Recognition of HycA by a minibinder

HycA is a regulator of the formate hydrogenlyase system of Enterobacteriaceae. The sequence used here may represent one domain of it.

Target: MTISELSVKAEFIADRHRRLQSQWHTYCNTLVQAITLSKYKLHHAISCEPEEGLSFYLFDHFIIRVVQAPDFNCHTIHYRLETRDGKESALIASAELDHKGMLDGQIANQDRPAVLEHYLSKIGKIYDCLYEAIEKDRPLEIADFAPDCAGLVLA

The site combines a helical surface with an adjoining loop and strand. The binder is a 68-residue miniprotein.

Starting binder: RKLSELSEEELDEIAELFAHFLEQNGLEGDPNRSTFRRFLNIFYINGFEDVSEDDFRRILALYRRRLQ

Predicted complex (target, then binder):
Amino acid sequence: MTISELSVKAEFIADRHRRLQSQWHTYCNTLVQAITLSKYKLHHAISCEPEEGLSFYLFDHFIIRVVQAPDFNCHTIHYRLETRDGKESALIASAELDHKGMLDGQIANQDRPAVLEHYLSKIGKIYDCLYEAIEKDRPLEIADFAPDCAGLVLA
Amino acid sequence: RKLSELSEEELDEIAELFAHFLEQNGLEGDPNRSTFRRFLNIFYINGFEDVSEDDFRRILALYRRRLQ
């Protein structure tokens, strides 16, 4: 392999990485703008702390984190729920965002209404679980939001 | 892209988002250029290059109009 051939491959890799990161930033911009401009009260407050991705405070107790999966060239976005004290967390949902800007293969990541609707479909079960626990006067733990909510039985 | 290239309608939307950002973070009393740059770094990642004094003054005027 010549240096010229290696350079062509390096440019392709760099370009694809740059495109994916650009789409991730576009998604973050679109989502935070859509949530903030929404006239419906979701009780999301954007965190101004310097951190990767987006963090929304929820009811002074929880944080929703929207983060890009850390693996190189990974298309996955993770939606995590954490307590503010940092003692508990769970993965709530995931989505795919490719270098072309397609969210789950169907949604343009700059389309504010579509991105907001998609986001709410991913995290809506947080509200379902909280509503049910409060309506029945039960305390709630992060484990109640575990992936699949059905509780994977492991040894 | 530069803030000076935006229409008044586009700037008004930025001012609306900025007002919400300030309120959500308890920063309403000190809307300065540093805080506005921090806001842009969250809401418009890689969206705008430099923020001139004139650009910020336009945003601040729109923000203050929204407070009346």

Initially, the binder's first helix lies across target Q33, T36 and L37, and its second helix and the following loop reach target H25, N29, V32, I46 and C48. Nothing here is assayed: all structures and binding effects are model predictions. Each mutant is made from, and compared with, the best design so far, called the reference. Mutations always refer to the binder.

(1) L17F, N25R, Y44Q and N46L give a large predicted loss. No reliable placement emerges, so only the old contacts can guide an explanation. Binder L17 rests against target Q33, T36 and L37, where a rigid ring may fit poorly, and leucine cannot reproduce the side-chain hydrogen bonding available to binder N46 beside target H25.

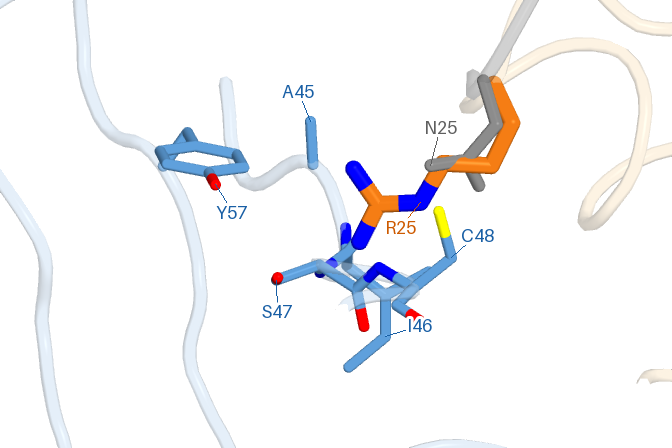
N25R overlaid on the reference pose near target I46, S47 and C48, with the old side chain gray, the new one orange and target residues blue. Only one of the repeated predictions is pictured each time, with dashes for its possible hydrogen bonds; a bond that most other predictions lack is treated as absent in the text.

(2) E13D, L17A, R38M and N46D are predicted to weaken binding greatly, and the complex is uncertain. Aspartate keeps the charge that pairs with target R112, but alanine removes most of the side chain covering target Q33, T36 and L37, plausibly leaving a gap.

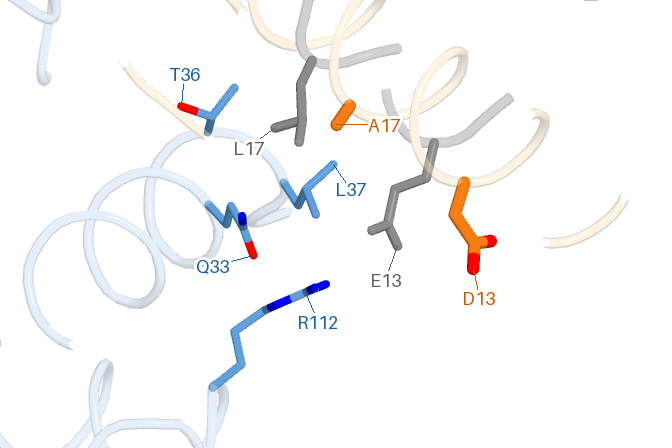
L17A and E13D beside target Q33, T36, L37 and R112.

(3) With E13L, F21Y, Q24F and I42Q, the predicted loss is large. The binding mode is unresolved. Leucine cannot form the salt bridge to target R112, and glutamine brings a polar amide where binder I42 meets the nonpolar target residues I46 and C48.

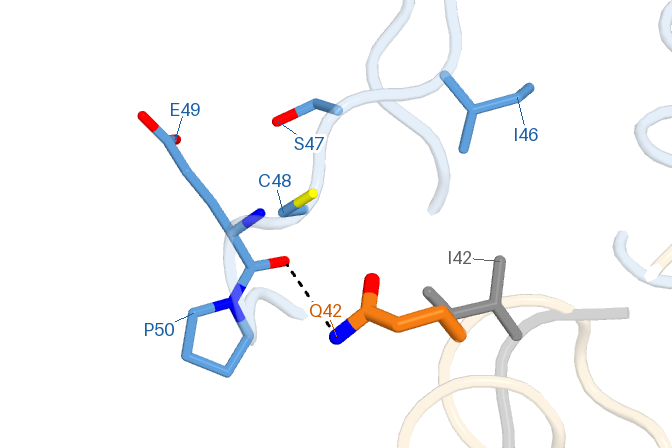
I42Q near target I46, C48 and P50.

(4) E13R, I42V, Y44M and I45Y also produce a large predicted loss, without a dependable structure. Arginine would confront target R112 with a like charge, while tyrosine adds bulk where the binder loop meets target H25 and N29. Either could contribute.

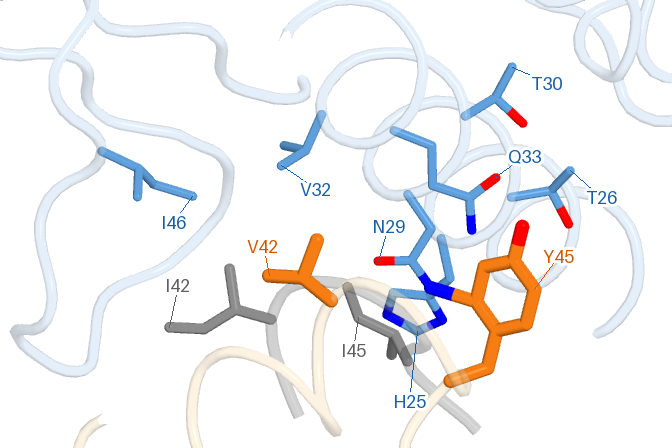
I42V and I45Y with target H25, N29, V32 and I46.

(5) The mutant carrying E13Y, H20S, N25Y and I42V is predicted to weaken binding sharply. Its position on the target is unclear. The acid facing target R112 is removed, and the side chains against target T36 and I46 shrink, but these effects cannot be separated.

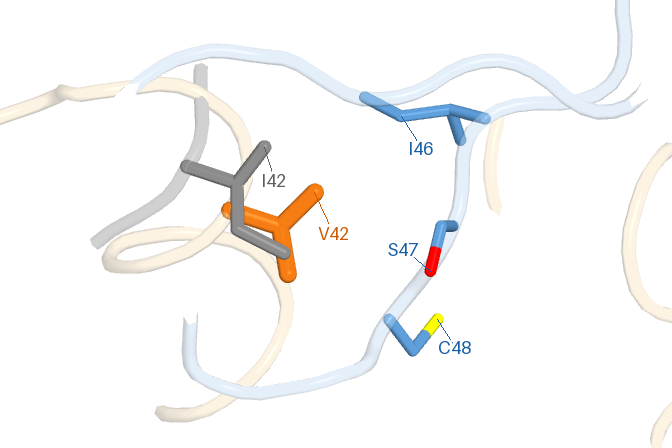
I42V beside target I46, S47 and C48.

(6) For E13N, I42T, F43Y and I45L, a large loss is predicted. No trustworthy complex is obtained. Asparagine lacks the charge to pair with target R112, and hydroxyl groups enter the largely nonpolar contacts of binder I42 and F43 with target I46, possibly without suitable partners.

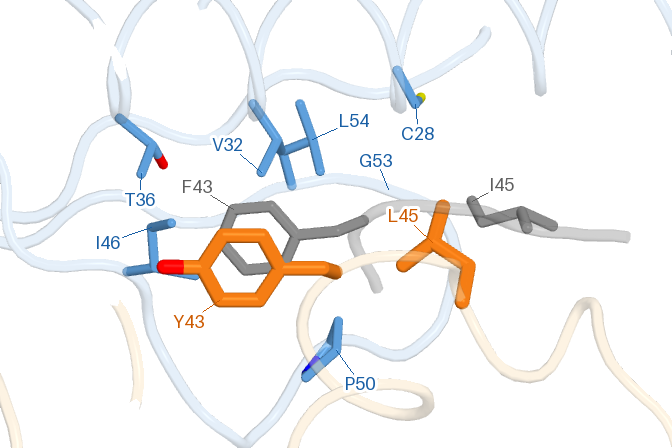
F43Y and I45L near target C28, V32, T36 and I46.

(7) E13D, L17I, F21W and F43H yield a predicted gain, and this mutant becomes the reference. Binder D13 keeps the salt bridge to target R112, and I17 still covers target Q33, T36 and L37. Binder H43 preserves the backbone hydrogen bond to target Q33 and adds a hydrogen bond to T36, whose hydroxyl suits a polar ring.

Binder W21 only grazes target T36, whereas F21 lay against C48, and binder Q24 switches its hydrogen bond from the backbone of target I46 to that of T36. Engagement thus moves from strand toward helix, although no single mutation can be credited.

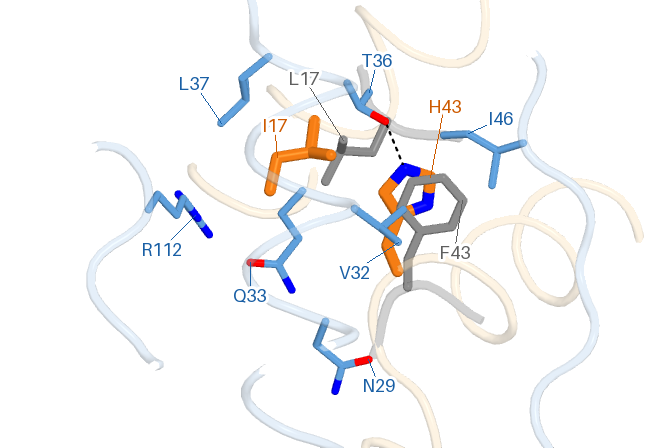
F43H and L17I with target V32, Q33, T36 and L37.

(8) H20Y, Y44K, I45L and N46R bring a large predicted loss. The binder adopts a different pose. Binder Y20 reaches target H43 and A45 instead of T36 and L37, while binder K44 spreads over target N29, V32 and Q33. Binder L45 moves to target T36, and the hydrogen bonds from positions 45 and 46 to target N29 and H25 disappear. The new contacts apparently do not compensate.

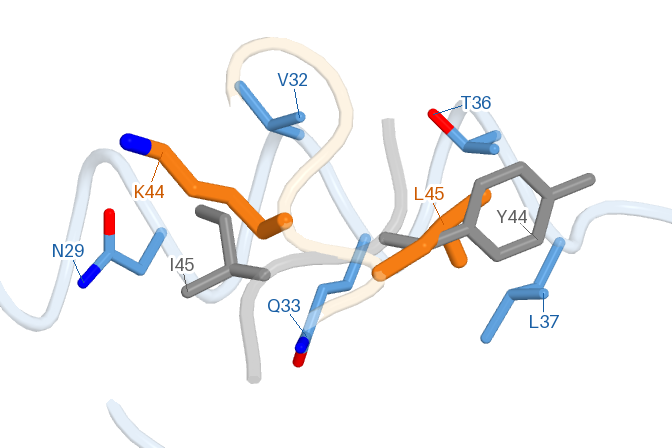
Y44K and I45L near target N29, V32, Q33 and T36, with the old binder overlaid on the new pose.

(9) H20A, Q24L, R38K and N41R are predicted to strengthen binding, making this mutant the reference. Binder A20 and L24 both lie against target T36 and K39, with leucine trading a hydrogen bond for nonpolar contact. Binder E23 gains a salt bridge to target K39, W21 settles against target T36, and I45 reaches target C28.

The small alanine may let the helix approach the target loop, where lysine offers both a hydrocarbon stem and a charged tip. Binder K38 and R41, like their predecessors, make little or no contact.

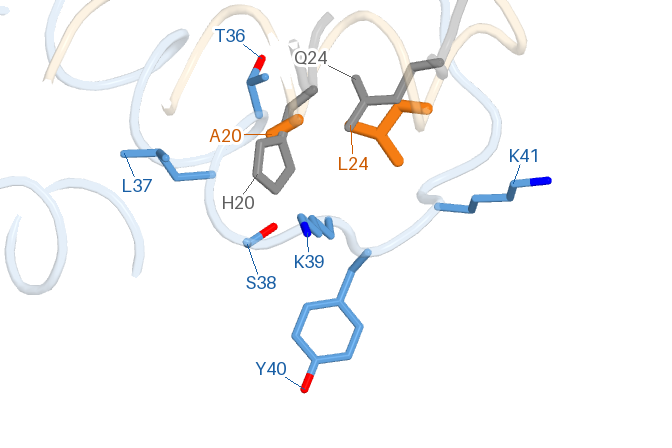
H20A and Q24L beside target T36, L37 and K39.

(10) A large predicted loss follows D13L, E23G, I42V and N46Y. The salt bridges to target R112 and K39 vanish, and binder Y46 touches target H25 without hydrogen bonding. The pose shifts: binder A20 and L24 leave target K39, and V42 meets target C48 and P50 instead of I46. The acids may help hold the first helix in register.

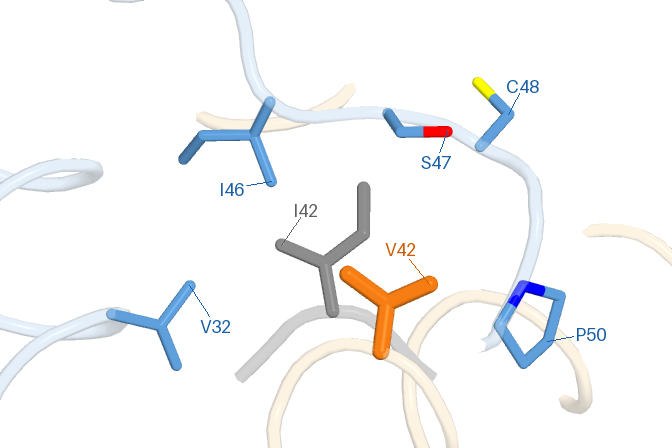
I42V near target I46, C48 and P50.

(11) D13Y, A20I, Y44E and I45V are predicted to weaken binding severely. The arrangement is uncertain. Besides removing the partner of target R112, the mutations put a branched side chain where binder A20 meets target T36 and K39, and take away the ring lying against target Q33.

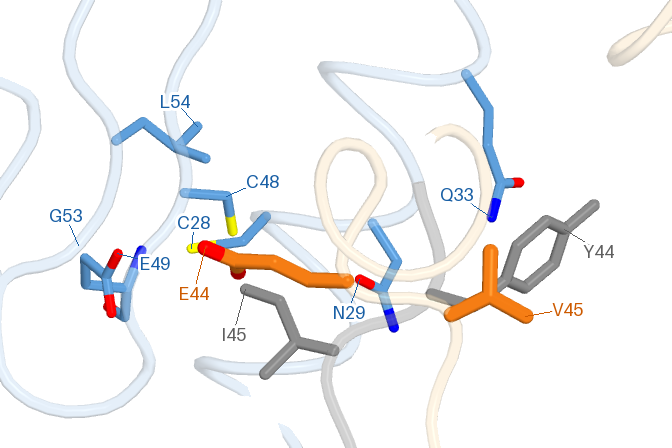
I45V and Y44E overlaid on the reference pose near target C28, N29, Q33 and C48.

(12) I17K, R41M, I42V and H43E lead to a large predicted loss, with no credible placement. Binder I17 and H43 share the surface around target Q33 and T36. Burying charged groups on this neutral patch would probably cost hydration that the target cannot repay.

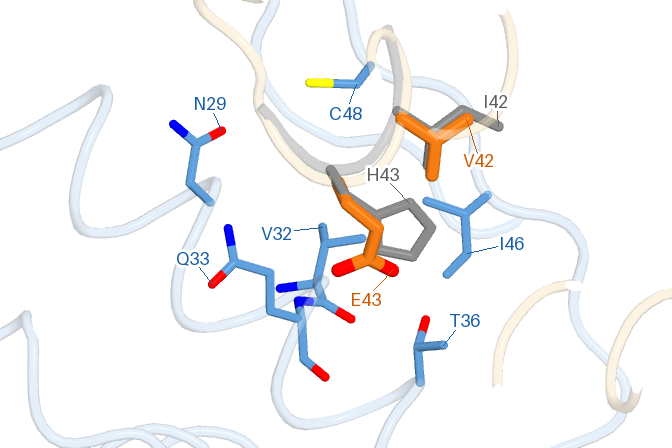
H43E and I42V overlaid on the reference pose near target V32, Q33, T36 and I46.

(13) Combining I42V, Y44H, I45A and N46T gives a large predicted loss. The complex is poorly defined. Side chains shrink along the binder segment that meets target H25, N29, Q33 and I46, so the cause may be cumulative loss of fit or an altered loop shape.

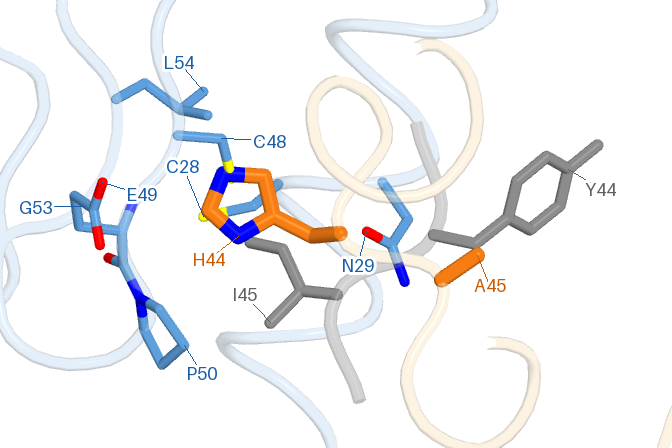
Y44H and I45A overlaid on the reference pose near target C28, N29 and C48.

(14) For I17W, A20T, L24K and H43E, the predicted loss is again large, and no pose is reliable. Tryptophan may crowd the target helix, lysine would approach the like charge of target K39, and glutamate replaces the ring against target V32, Q33 and T36.

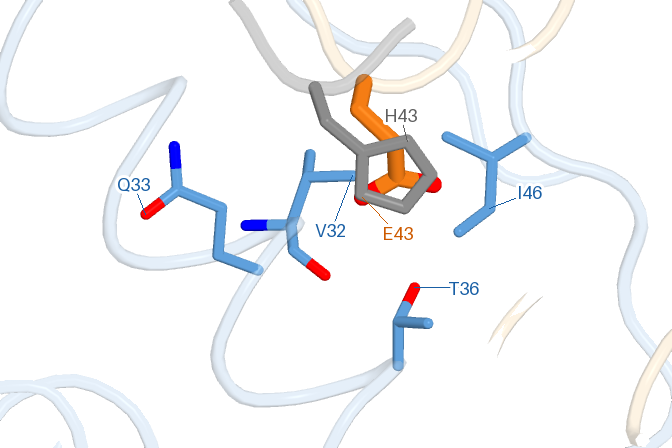
H43E overlaid on the reference pose beside target V32, Q33 and T36.

(15) D13E, I17L, L24Q and H43Y are predicted to weaken binding. Binder E13 and L17 keep their predecessors' contacts, and Y43 retains the hydrogen bonds while also reaching target I46. However, the pose shifts toward the strand, where binder W21, Q24 and N25 hydrogen-bond to the target backbone. Binder A20 and position 24 lose target T36 and K39, suggesting that this patch is worth more than the added bonds.

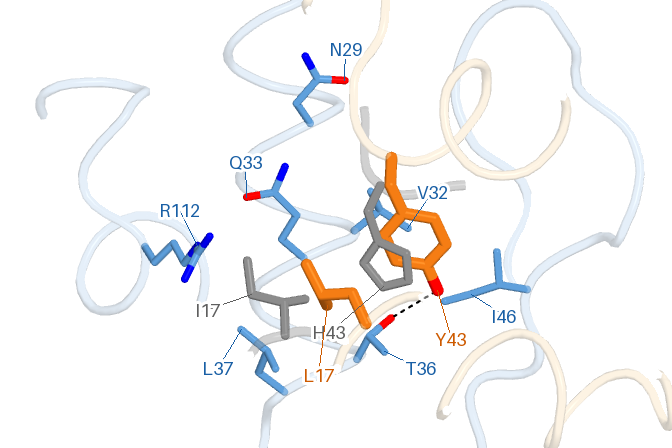
H43Y and I17L with target Q33, T36, L37 and I46.

(16) E16K, L24N, I42V and I45K leave predicted binding essentially unchanged, and the reference stands. Binder K16 still touches target L37, though near the like charge of R112. Binder K45 keeps only the backbone hydrogen bond to target N29, and the salt bridge to target K39 is lost.

Binder N24 hydrogen-bonds to the backbone of target T36, while binder V42 and K38 meet target C48, perhaps compensating. Valine at 42 is therefore tolerable in at least this setting.

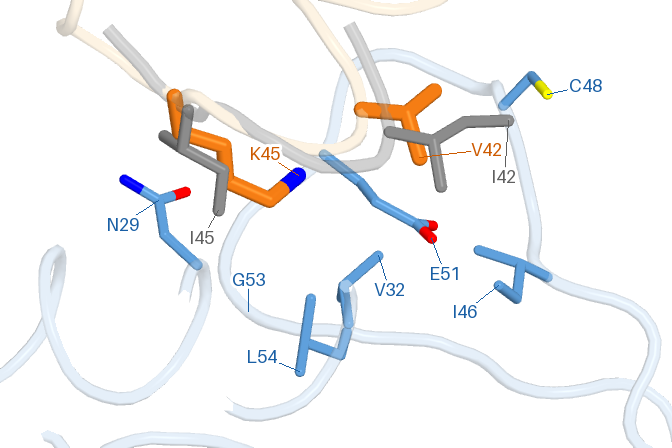
I45K and I42V near target N29, I46 and C48.

(17) E16G, I17L, L24F and R41S cause a large predicted loss. Binder L17 keeps its contacts, but G16 gives up target L37, and glycine may also destabilize the helix. Binder F24 meets target Y40 instead of T36 and K39, both of which binder A20 also leaves.

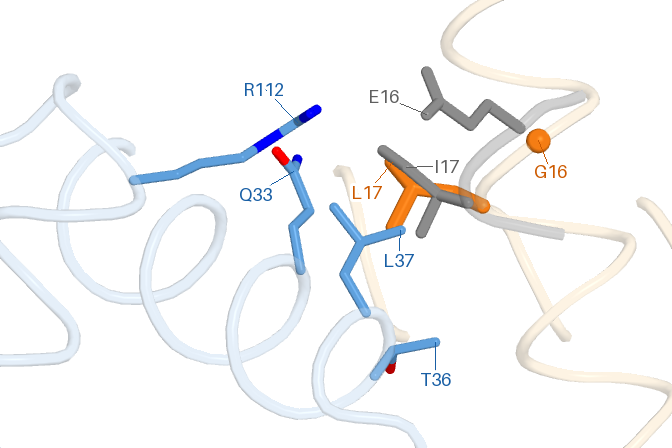
I17L and E16G beside target Q33, T36, L37 and R112.

(18) I17S, E23D, Y44K and I45F are predicted to weaken binding greatly. The placement is doubtful. Serine offers little nonpolar surface to target L37, aspartate has a shorter reach toward target K39, and the ring against target Q33 is removed.

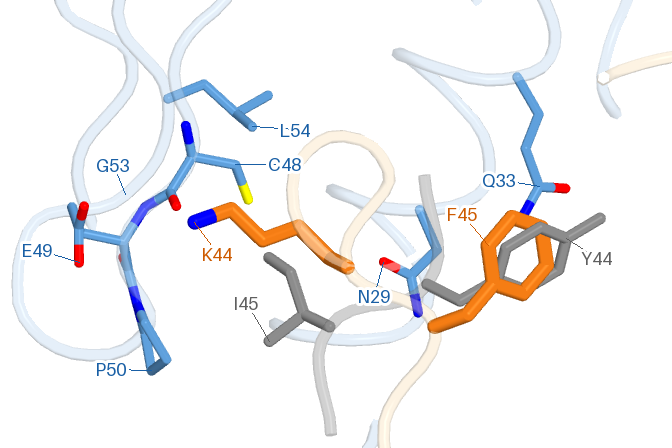
I45F and Y44K overlaid on the reference pose near target N29, Q33 and C48.

The best design is mutant 9, which retains the mutations of mutant 7. It has a confidently modelled interface and a predicted gain over the start.

Final binder: RKLSELSEEELDDIAEIFAAWLELNGLEGDPNRSTFRKFLRIHYINGFEDVSEDDFRRILALYRRRLQ

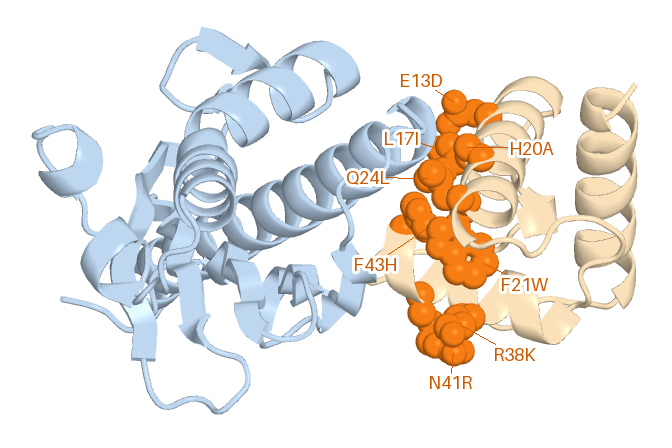
The final complex, with the target pale blue, the binder pale orange and side chains that differ from the start as orange spheres.

The predictions favor a binder centred on target Q33, T36 and L37, although grouped mutations make each preference an inference. Binder position 17 suits isoleucine or leucine, and 43 a neutral ring, with histidine able to hydrogen-bond to target T36. An acid at 13 pairs with target R112. Binder A20 and L24 fit against target T36 and K39, with E23 adding a salt bridge that appears dispensable. In the binder loop, the predictions favor keeping Y44 against target Q33, N46 beside target H25, and the backbone bond from 45 to target N29, while the side chains at 42 and 45 allow some variation.

The changes to avoid are those seen only alongside large predicted losses: removing the acid at 13, putting small, aromatic or charged residues at 17, glutamate at 43 or phenylalanine at 24, and replacing Y44 or N46.